Side-chain swaps in a nanobody designed against a RelE/ParE family toxin

The target was a type II toxin-antitoxin system RelE/ParE family toxin from Gammaproteobacteria, possibly a single domain of it: MTRYRTEYTKRFVKEFKKIDTVHQRVIQKYIEAHINNALNPRLTGKILKGDKAEFIRWRIGDYRLIATIEDDKLLVIALSVGHRKDVYKKF

The starting binder was a 126-residue nanobody: QVQLVESGGGLVQAGGSLRLSCAASGRTDVILGVGWFRQAPGKEREIVGAINFITDSIYYADSVRGRVTISRDYAQNTVYLQMNSLKPEDTAVYYCAASTGLPLEVPRRPEDYNYWGQGTQVTVSS

Residues are numbered sequentially along each chain, without an antibody numbering scheme. All structures and binding effects were computed, and experiments might show otherwise.

The site spanned a target strand carrying Glu7 and Tyr8 and helical stretches around Phe16 and Gln28. From the nanobody's first binding loop, CDR1, Arg27 formed a salt bridge with Glu7, Val30 lay against the same glutamate, and Leu32 met Tyr8 and Val13. Ile54 of CDR2 rested on target Lys17. In CDR3, Leu102 sat among the target's Tyr8, Phe12 and Phe16, while Leu104 touched Phe16, Gln24, Arg25 and Gln28. Each variant was made from, and compared with, the best design so far, called the baseline.

The first variant, Val30Asn/Thr100Leu/Leu102Tyr, was predicted to destabilize the complex greatly. It yielded no reliable pose, so its contacts were unknown. Polar groups had been added where Val30 met target Glu7 and where Leu102 met the aromatic cluster, and a larger side chain where Thr100 grazed the strand. Any of these could have been responsible, and the starting design remained the baseline.

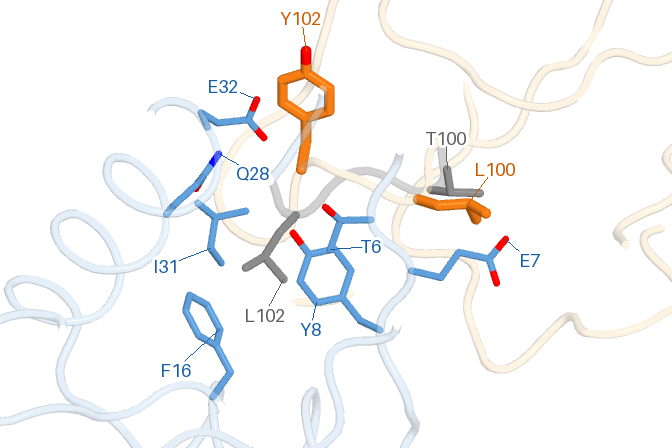
Leu102Tyr and Thr100Leu near target Tyr8, Phe16 and Gln28, with old side chains in gray, new ones in orange and target residues in blue. Here and below, any dashes link polar atoms that lie close in one sampled model; some don't hold up in repeat predictions, and the text doesn't count them.

Asp29Val/Thr100Val/Gly101Ser was predicted to stabilize the complex and became the baseline. Asp29 had only brushed target Tyr8 and Lys10, whereas Val29 lay against Glu7, and positions 100 and 101 stayed peripheral. Binder Val30 shifted from Glu7 to Thr9 and Lys10, Phe53 gained a backbone hydrogen bond to target Lys17, and Arg27 lost its salt bridge. Removing a negative charge near Glu7 may have helped, although no swap was tested alone.

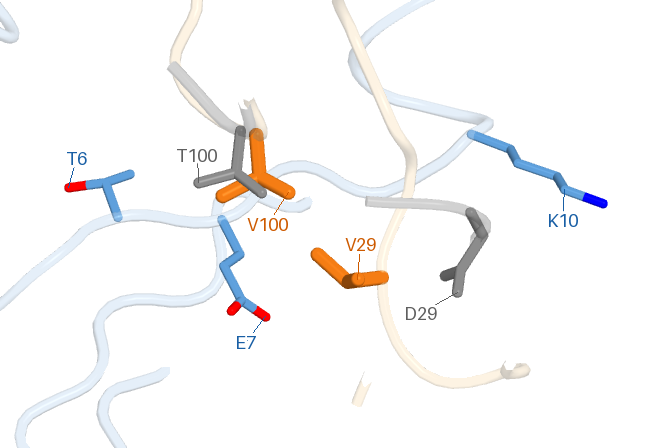
Thr100Val and Asp29Val with target Thr6, Glu7 and Lys10.

A large destabilization was predicted for Val29Phe/Leu32Arg/Leu104Val, which could not be placed on the target with confidence. Arginine brought a charge to the position that had covered target Tyr8 and Val13, valine shortened the side chain that had reached Arg25 and Gln28, and phenylalanine added bulk beside Glu7. Their effects could not be separated.

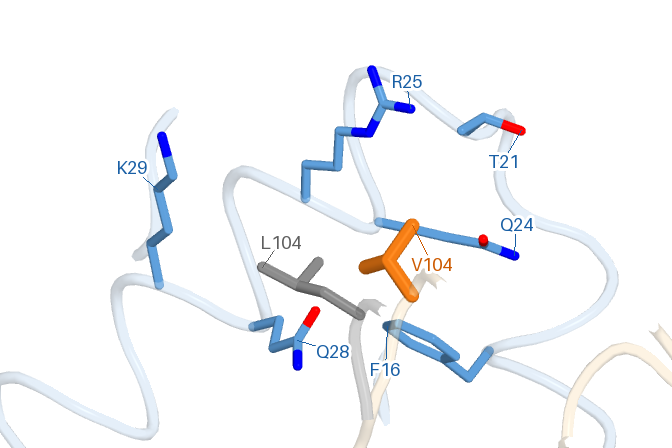
Leu104Val with target Phe16, Gln24, Arg25 and Gln28.

Val29Ser/Val30Ser/Ser101Arg was also predicted to destabilize the complex severely, and its pose was uncertain. The valines had supplied nonpolar surface against target Glu7, Thr9 and Lys10, which small polar serines would probably replace poorly. A long, charged arginine near target Tyr8 may have added to the cost.

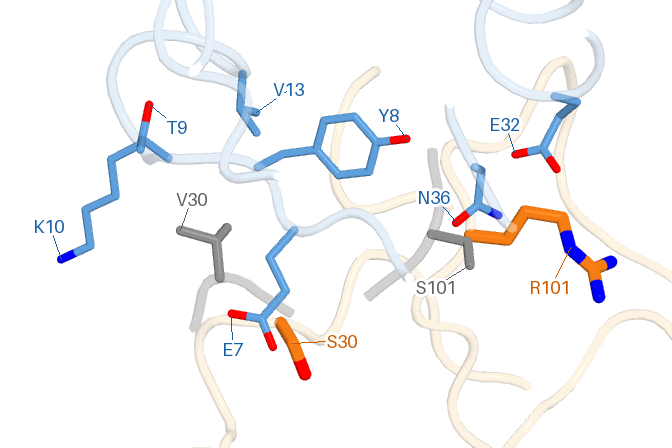
Val30Ser and Ser101Arg with target Glu7, Tyr8, Thr9 and Lys10.

With Thr55Asn/Ser57Arg/Pro107Leu, the prediction was a more stable complex, and all three swaps were carried forward. None of these positions held a steady contact with the target before or after, so the contacts did not explain the gain. An effect on the shape of CDR2 or CDR3 was possible.

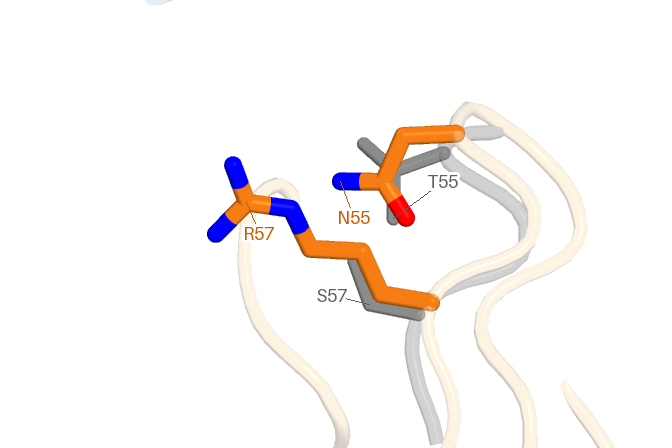
Thr55Asn and Ser57Arg, with no target residue near enough to be drawn.

The single swap Pro103Lys was predicted to stabilize the complex further and joined the baseline. Neither residue engaged the target consistently. Because proline restricts the backbone, its removal may have let the flanking Leu102 and Leu104 settle more comfortably, though no new contact showed this.

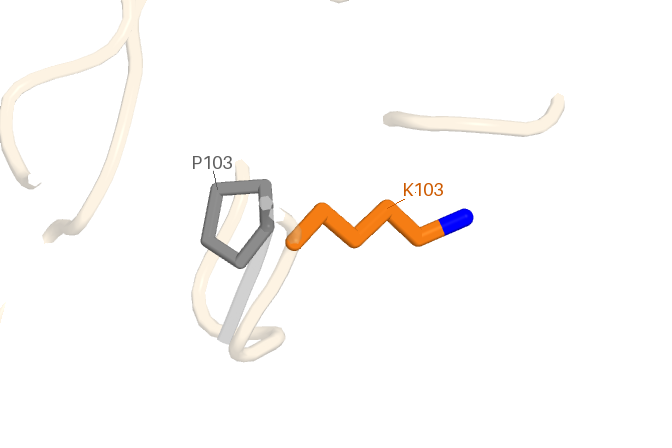
Pro103Lys, with no target residue within drawing distance.

Leu104Trp was predicted to destabilize the complex strongly. Leucine had touched target Phe16, Gln24, Arg25 and Gln28, but tryptophan kept only Gln24 and Arg25. New contacts from binder Val30 to Val13 and from binder Val100 to Glu7 did not compensate. The broad, rigid indole apparently fitted this helical surface less well than the branched leucine.

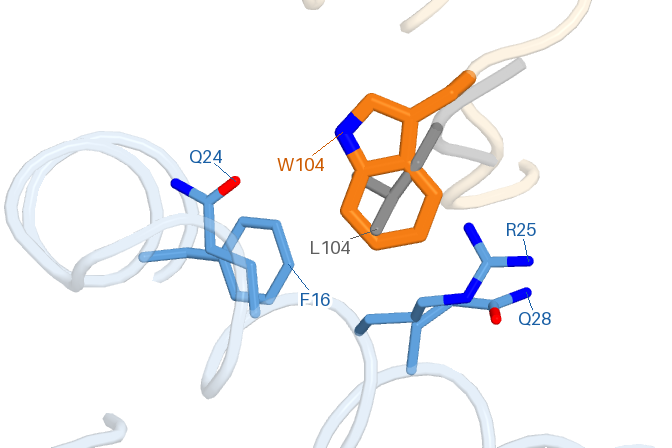
Leu104Trp with target Phe16, Gln24, Arg25 and Gln28.

For Leu102Phe, the computed effect was destabilizing. Phenylalanine kept leucine's contacts with target Tyr8, Phe12 and Phe16 and its backbone hydrogen bond to Gln28, and it also pressed against Gln28 and Ile31. However, binder Leu32 lost Val13 and binder Leu104 lost Gln24. The larger ring seemed to extend its own reach at the expense of neighbouring packing.

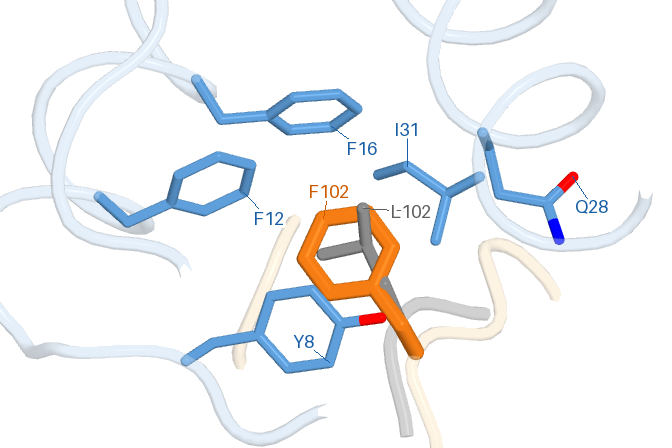
Leu102Phe among target Tyr8, Phe12, Phe16, Gln28 and Ile31.

Leu104His brought a large predicted destabilization. Histidine still lay against target Phe16, Gln24 and Arg25 and formed hydrogen bonds to Gln24 and Gln28, but it lost leucine's packing against Gln28. A polar group must shed water to enter an interface, and the new bonds may not have repaid that cost.

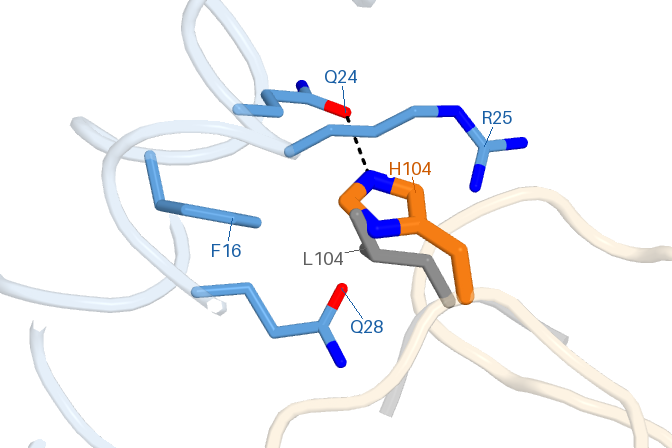
Leu104His with target Phe16, Gln24, Arg25 and Gln28.

On its own, Leu102Tyr was predicted to destabilize the complex greatly. Leucine had nestled in the target's aromatic cluster with its backbone bonded to Gln28, whereas the tyrosine variant had no dependable pose. Since phenylalanine had been less damaging, the hydroxyl probably added a burial penalty or a clash to the cost of the ring. This swap might also have sufficed to undo the first variant.

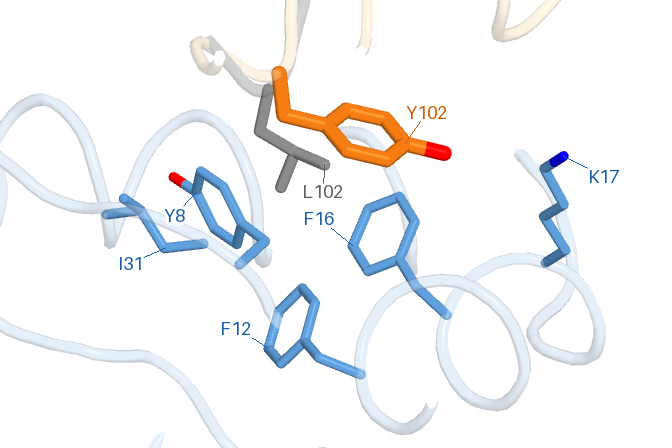
Leu102Tyr with target Tyr8, Phe12, Phe16 and Ile31.

Gly33Ser was predicted to stabilize the complex and was kept. Position 33 made no lasting target contact in either form, and the backbone hydrogen bonds from binder Phe53 to Lys17 and from binder Leu102 to Gln28 disappeared. The contacts therefore did not account for the gain. Serine, being less flexible than glycine, may have steadied CDR1 next to Leu32.

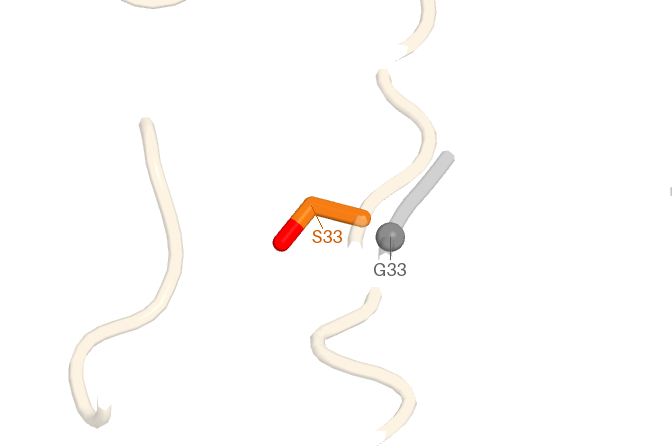
Gly33Ser, with no target residue close enough to appear.

The combination Val29Ser/Ser33Gly/Lys103Phe was predicted to be strongly destabilizing. Phe103 leaned on target Gln28 and Glu32, which lysine had only skimmed, but binder Leu104 lost Gln28. In CDR1, Ser29 met target Lys10 instead of Glu7, and Val30 came away from Thr9 and Lys10. The variant also reversed the favorable swap at position 33, so several losses probably combined.

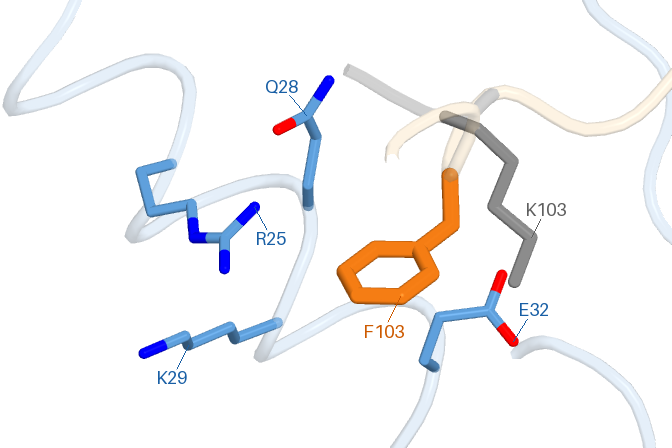
Lys103Phe with target Arg25, Gln28, Lys29 and Glu32.

Val29Asn/Phe53Ile/Ile54Tyr was expected to destabilize the complex severely, and no trustworthy pose emerged. In the baseline, Val29 had rested on target Glu7, Ile54 had by now settled on Phe16, and Phe53 had lightly touched Lys17. A polar amide at 29 or a bulky phenol at 54 could have disturbed this arrangement, but the cause remained unresolved.

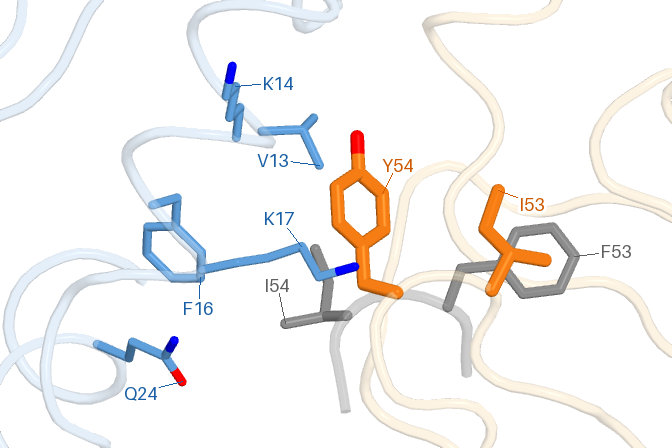
Ile54Tyr and Phe53Ile laid onto the earlier design's pose, near target Val13, Phe16 and Lys17.

A much less stable complex was predicted for Ser101Ile/Lys103Phe/Leu104Tyr. Tyr104 retained target Arg25 and Gln28 but gave up Phe16 and Gln24. Ile101 lost serine's faint contact with target Tyr8, and Phe103 merely grazed Gln28. The result agreed with the poor showing of other rings at position 104, although tyrosine was not tested alone.

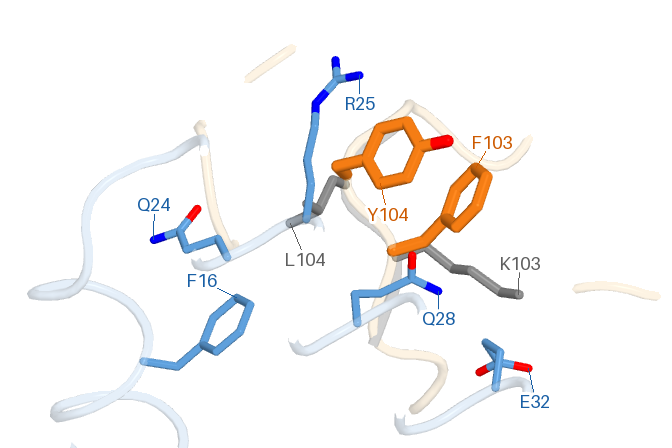
Leu104Tyr and Lys103Phe with target Phe16, Gln24, Arg25, Gln28 and Glu32.

Phe53His/Leu102Phe/Glu105Ile was predicted to destabilize the complex greatly. Phe102 again reached target Gln28 and Ile31, and binder Leu32 again lost Val13. Isoleucine removed the salt bridge between Glu105 and target Arg25 and made no steady contact of its own. These losses apparently outweighed new backbone hydrogen bonds from binder His53, Phe102 and Val30 to Lys17, Gln28 and Tyr8, respectively.

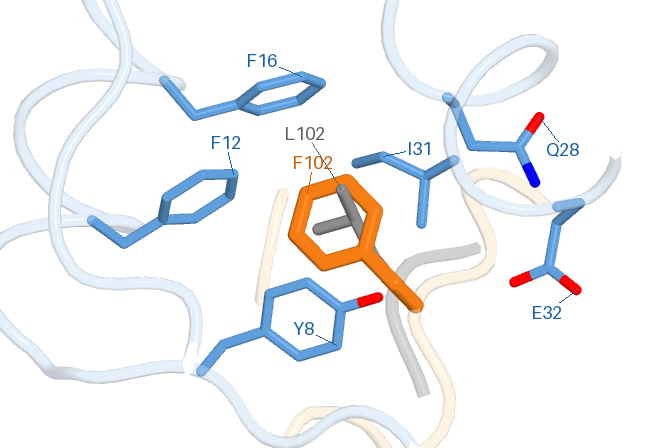
Leu102Phe with target Tyr8, Phe12, Phe16, Gln28, Ile31 and Glu32.

For Leu32Phe/Leu102Tyr/Lys103Gln, the predicted destabilization was again large, and the pose could not be established. Both leucines had converged on target Tyr8, so larger rings may have crowded it, while Lys103 had been only marginally involved. Leu102Tyr had already been very damaging alone, which left little to be inferred about the other swaps.

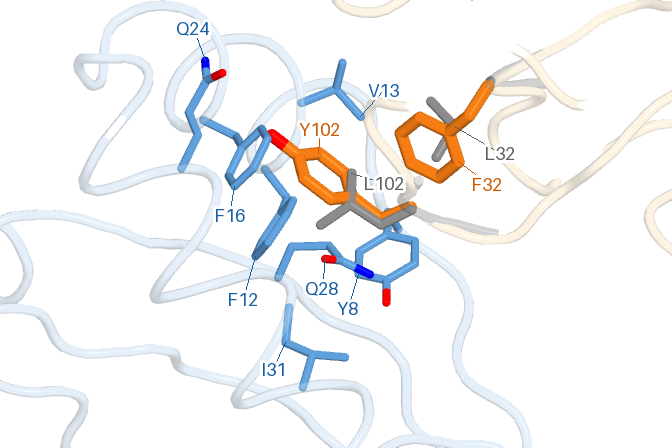
Leu102Tyr and Leu32Phe laid onto the earlier design's pose, near target Tyr8, Phe12, Val13 and Phe16.

Arg27Lys left the predicted stability essentially unchanged and was not adopted. Arg27 no longer paired with target Glu7 in this baseline, and lysine likewise found no steady partner. Binder Val30 gained a contact with Tyr8, to no evident benefit. This was consistent with a charge-preserving swap outside the working interface.

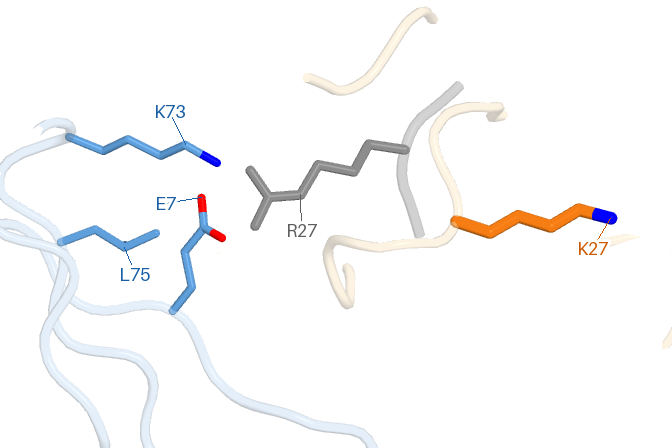
Arg27Lys with target Glu7, Lys73 and Leu75.

Leu32Ile/Ile54Gln/Lys103Arg was predicted to destabilize the complex strongly. Ile32 lost target Val13 and scarcely reached Tyr8, Gln54 only brushed Phe16, and Arg103 remained peripheral. Binder Leu104 also lost Phe16 and Gln24. Binder Val30 traded Thr9 for Val13 and a backbone hydrogen bond with Tyr8, and binder Tyr115 bonded to Glu7, but these gains seemingly could not replace the packing around Phe16.

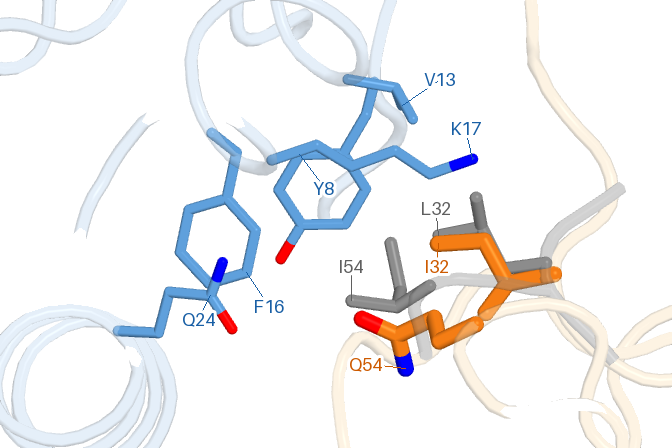
Ile54Gln and Leu32Ile with target Tyr8, Val13, Phe16 and Lys17.

The best design overall was thus Asp29Val/Gly33Ser/Thr55Asn/Ser57Arg/Thr100Val/Gly101Ser/Pro103Lys/Pro107Leu. Its interface was modelled with confidence, and its complex was predicted to be far more stable than the starting one. Its sequence was: QVQLVESGGGLVQAGGSLRLSCAASGRTVVILSVGWFRQAPGKEREIVGAINFINDRIYYADSVRGRVTISRDYAQNTVYLQMNSLKPEDTAVYYCAASVSLKLEVLRRPEDYNYWGQGTQVTVSS

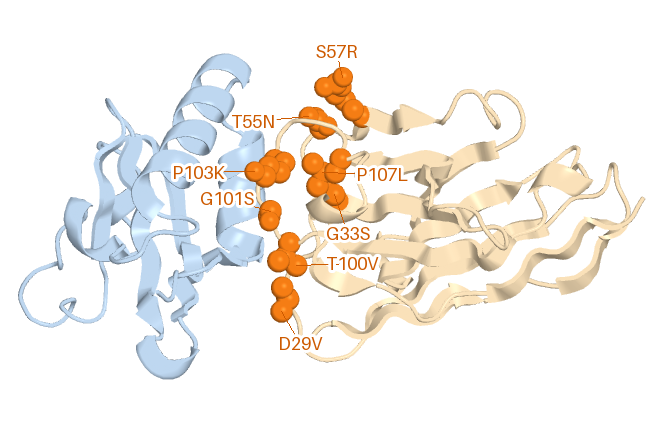
The whole final complex, with the target in pale blue, the binder in pale orange and the side chains that differ from the start as orange spheres.

Taken together, the predictions favored a binder that met this target with compact aliphatic side chains. Leu102 occupied the cluster of target Tyr8, Phe12 and Phe16, and Leu104 spanned Phe16, Gln24, Arg25 and Gln28. Single swaps supported leucine at both positions. Around them, binder Leu32 covered Tyr8 and Val13, Ile54 covered Phe16, Val29 and Val30 followed the target from Glu7 to Lys10, and the acidic Glu105 paired with target Arg25, although the evidence for these came only from combined swaps.

The predictions also favored serine over glycine at binder position 33 and lysine over proline at 103, both beside contact residues and perhaps acting through loop shape. They disfavored rings at 102 and 104, even when these added contacts or hydrogen bonds, along with combinations that put polar or charged side chains in place of the aliphatic ones at 29, 30, 32 or 54.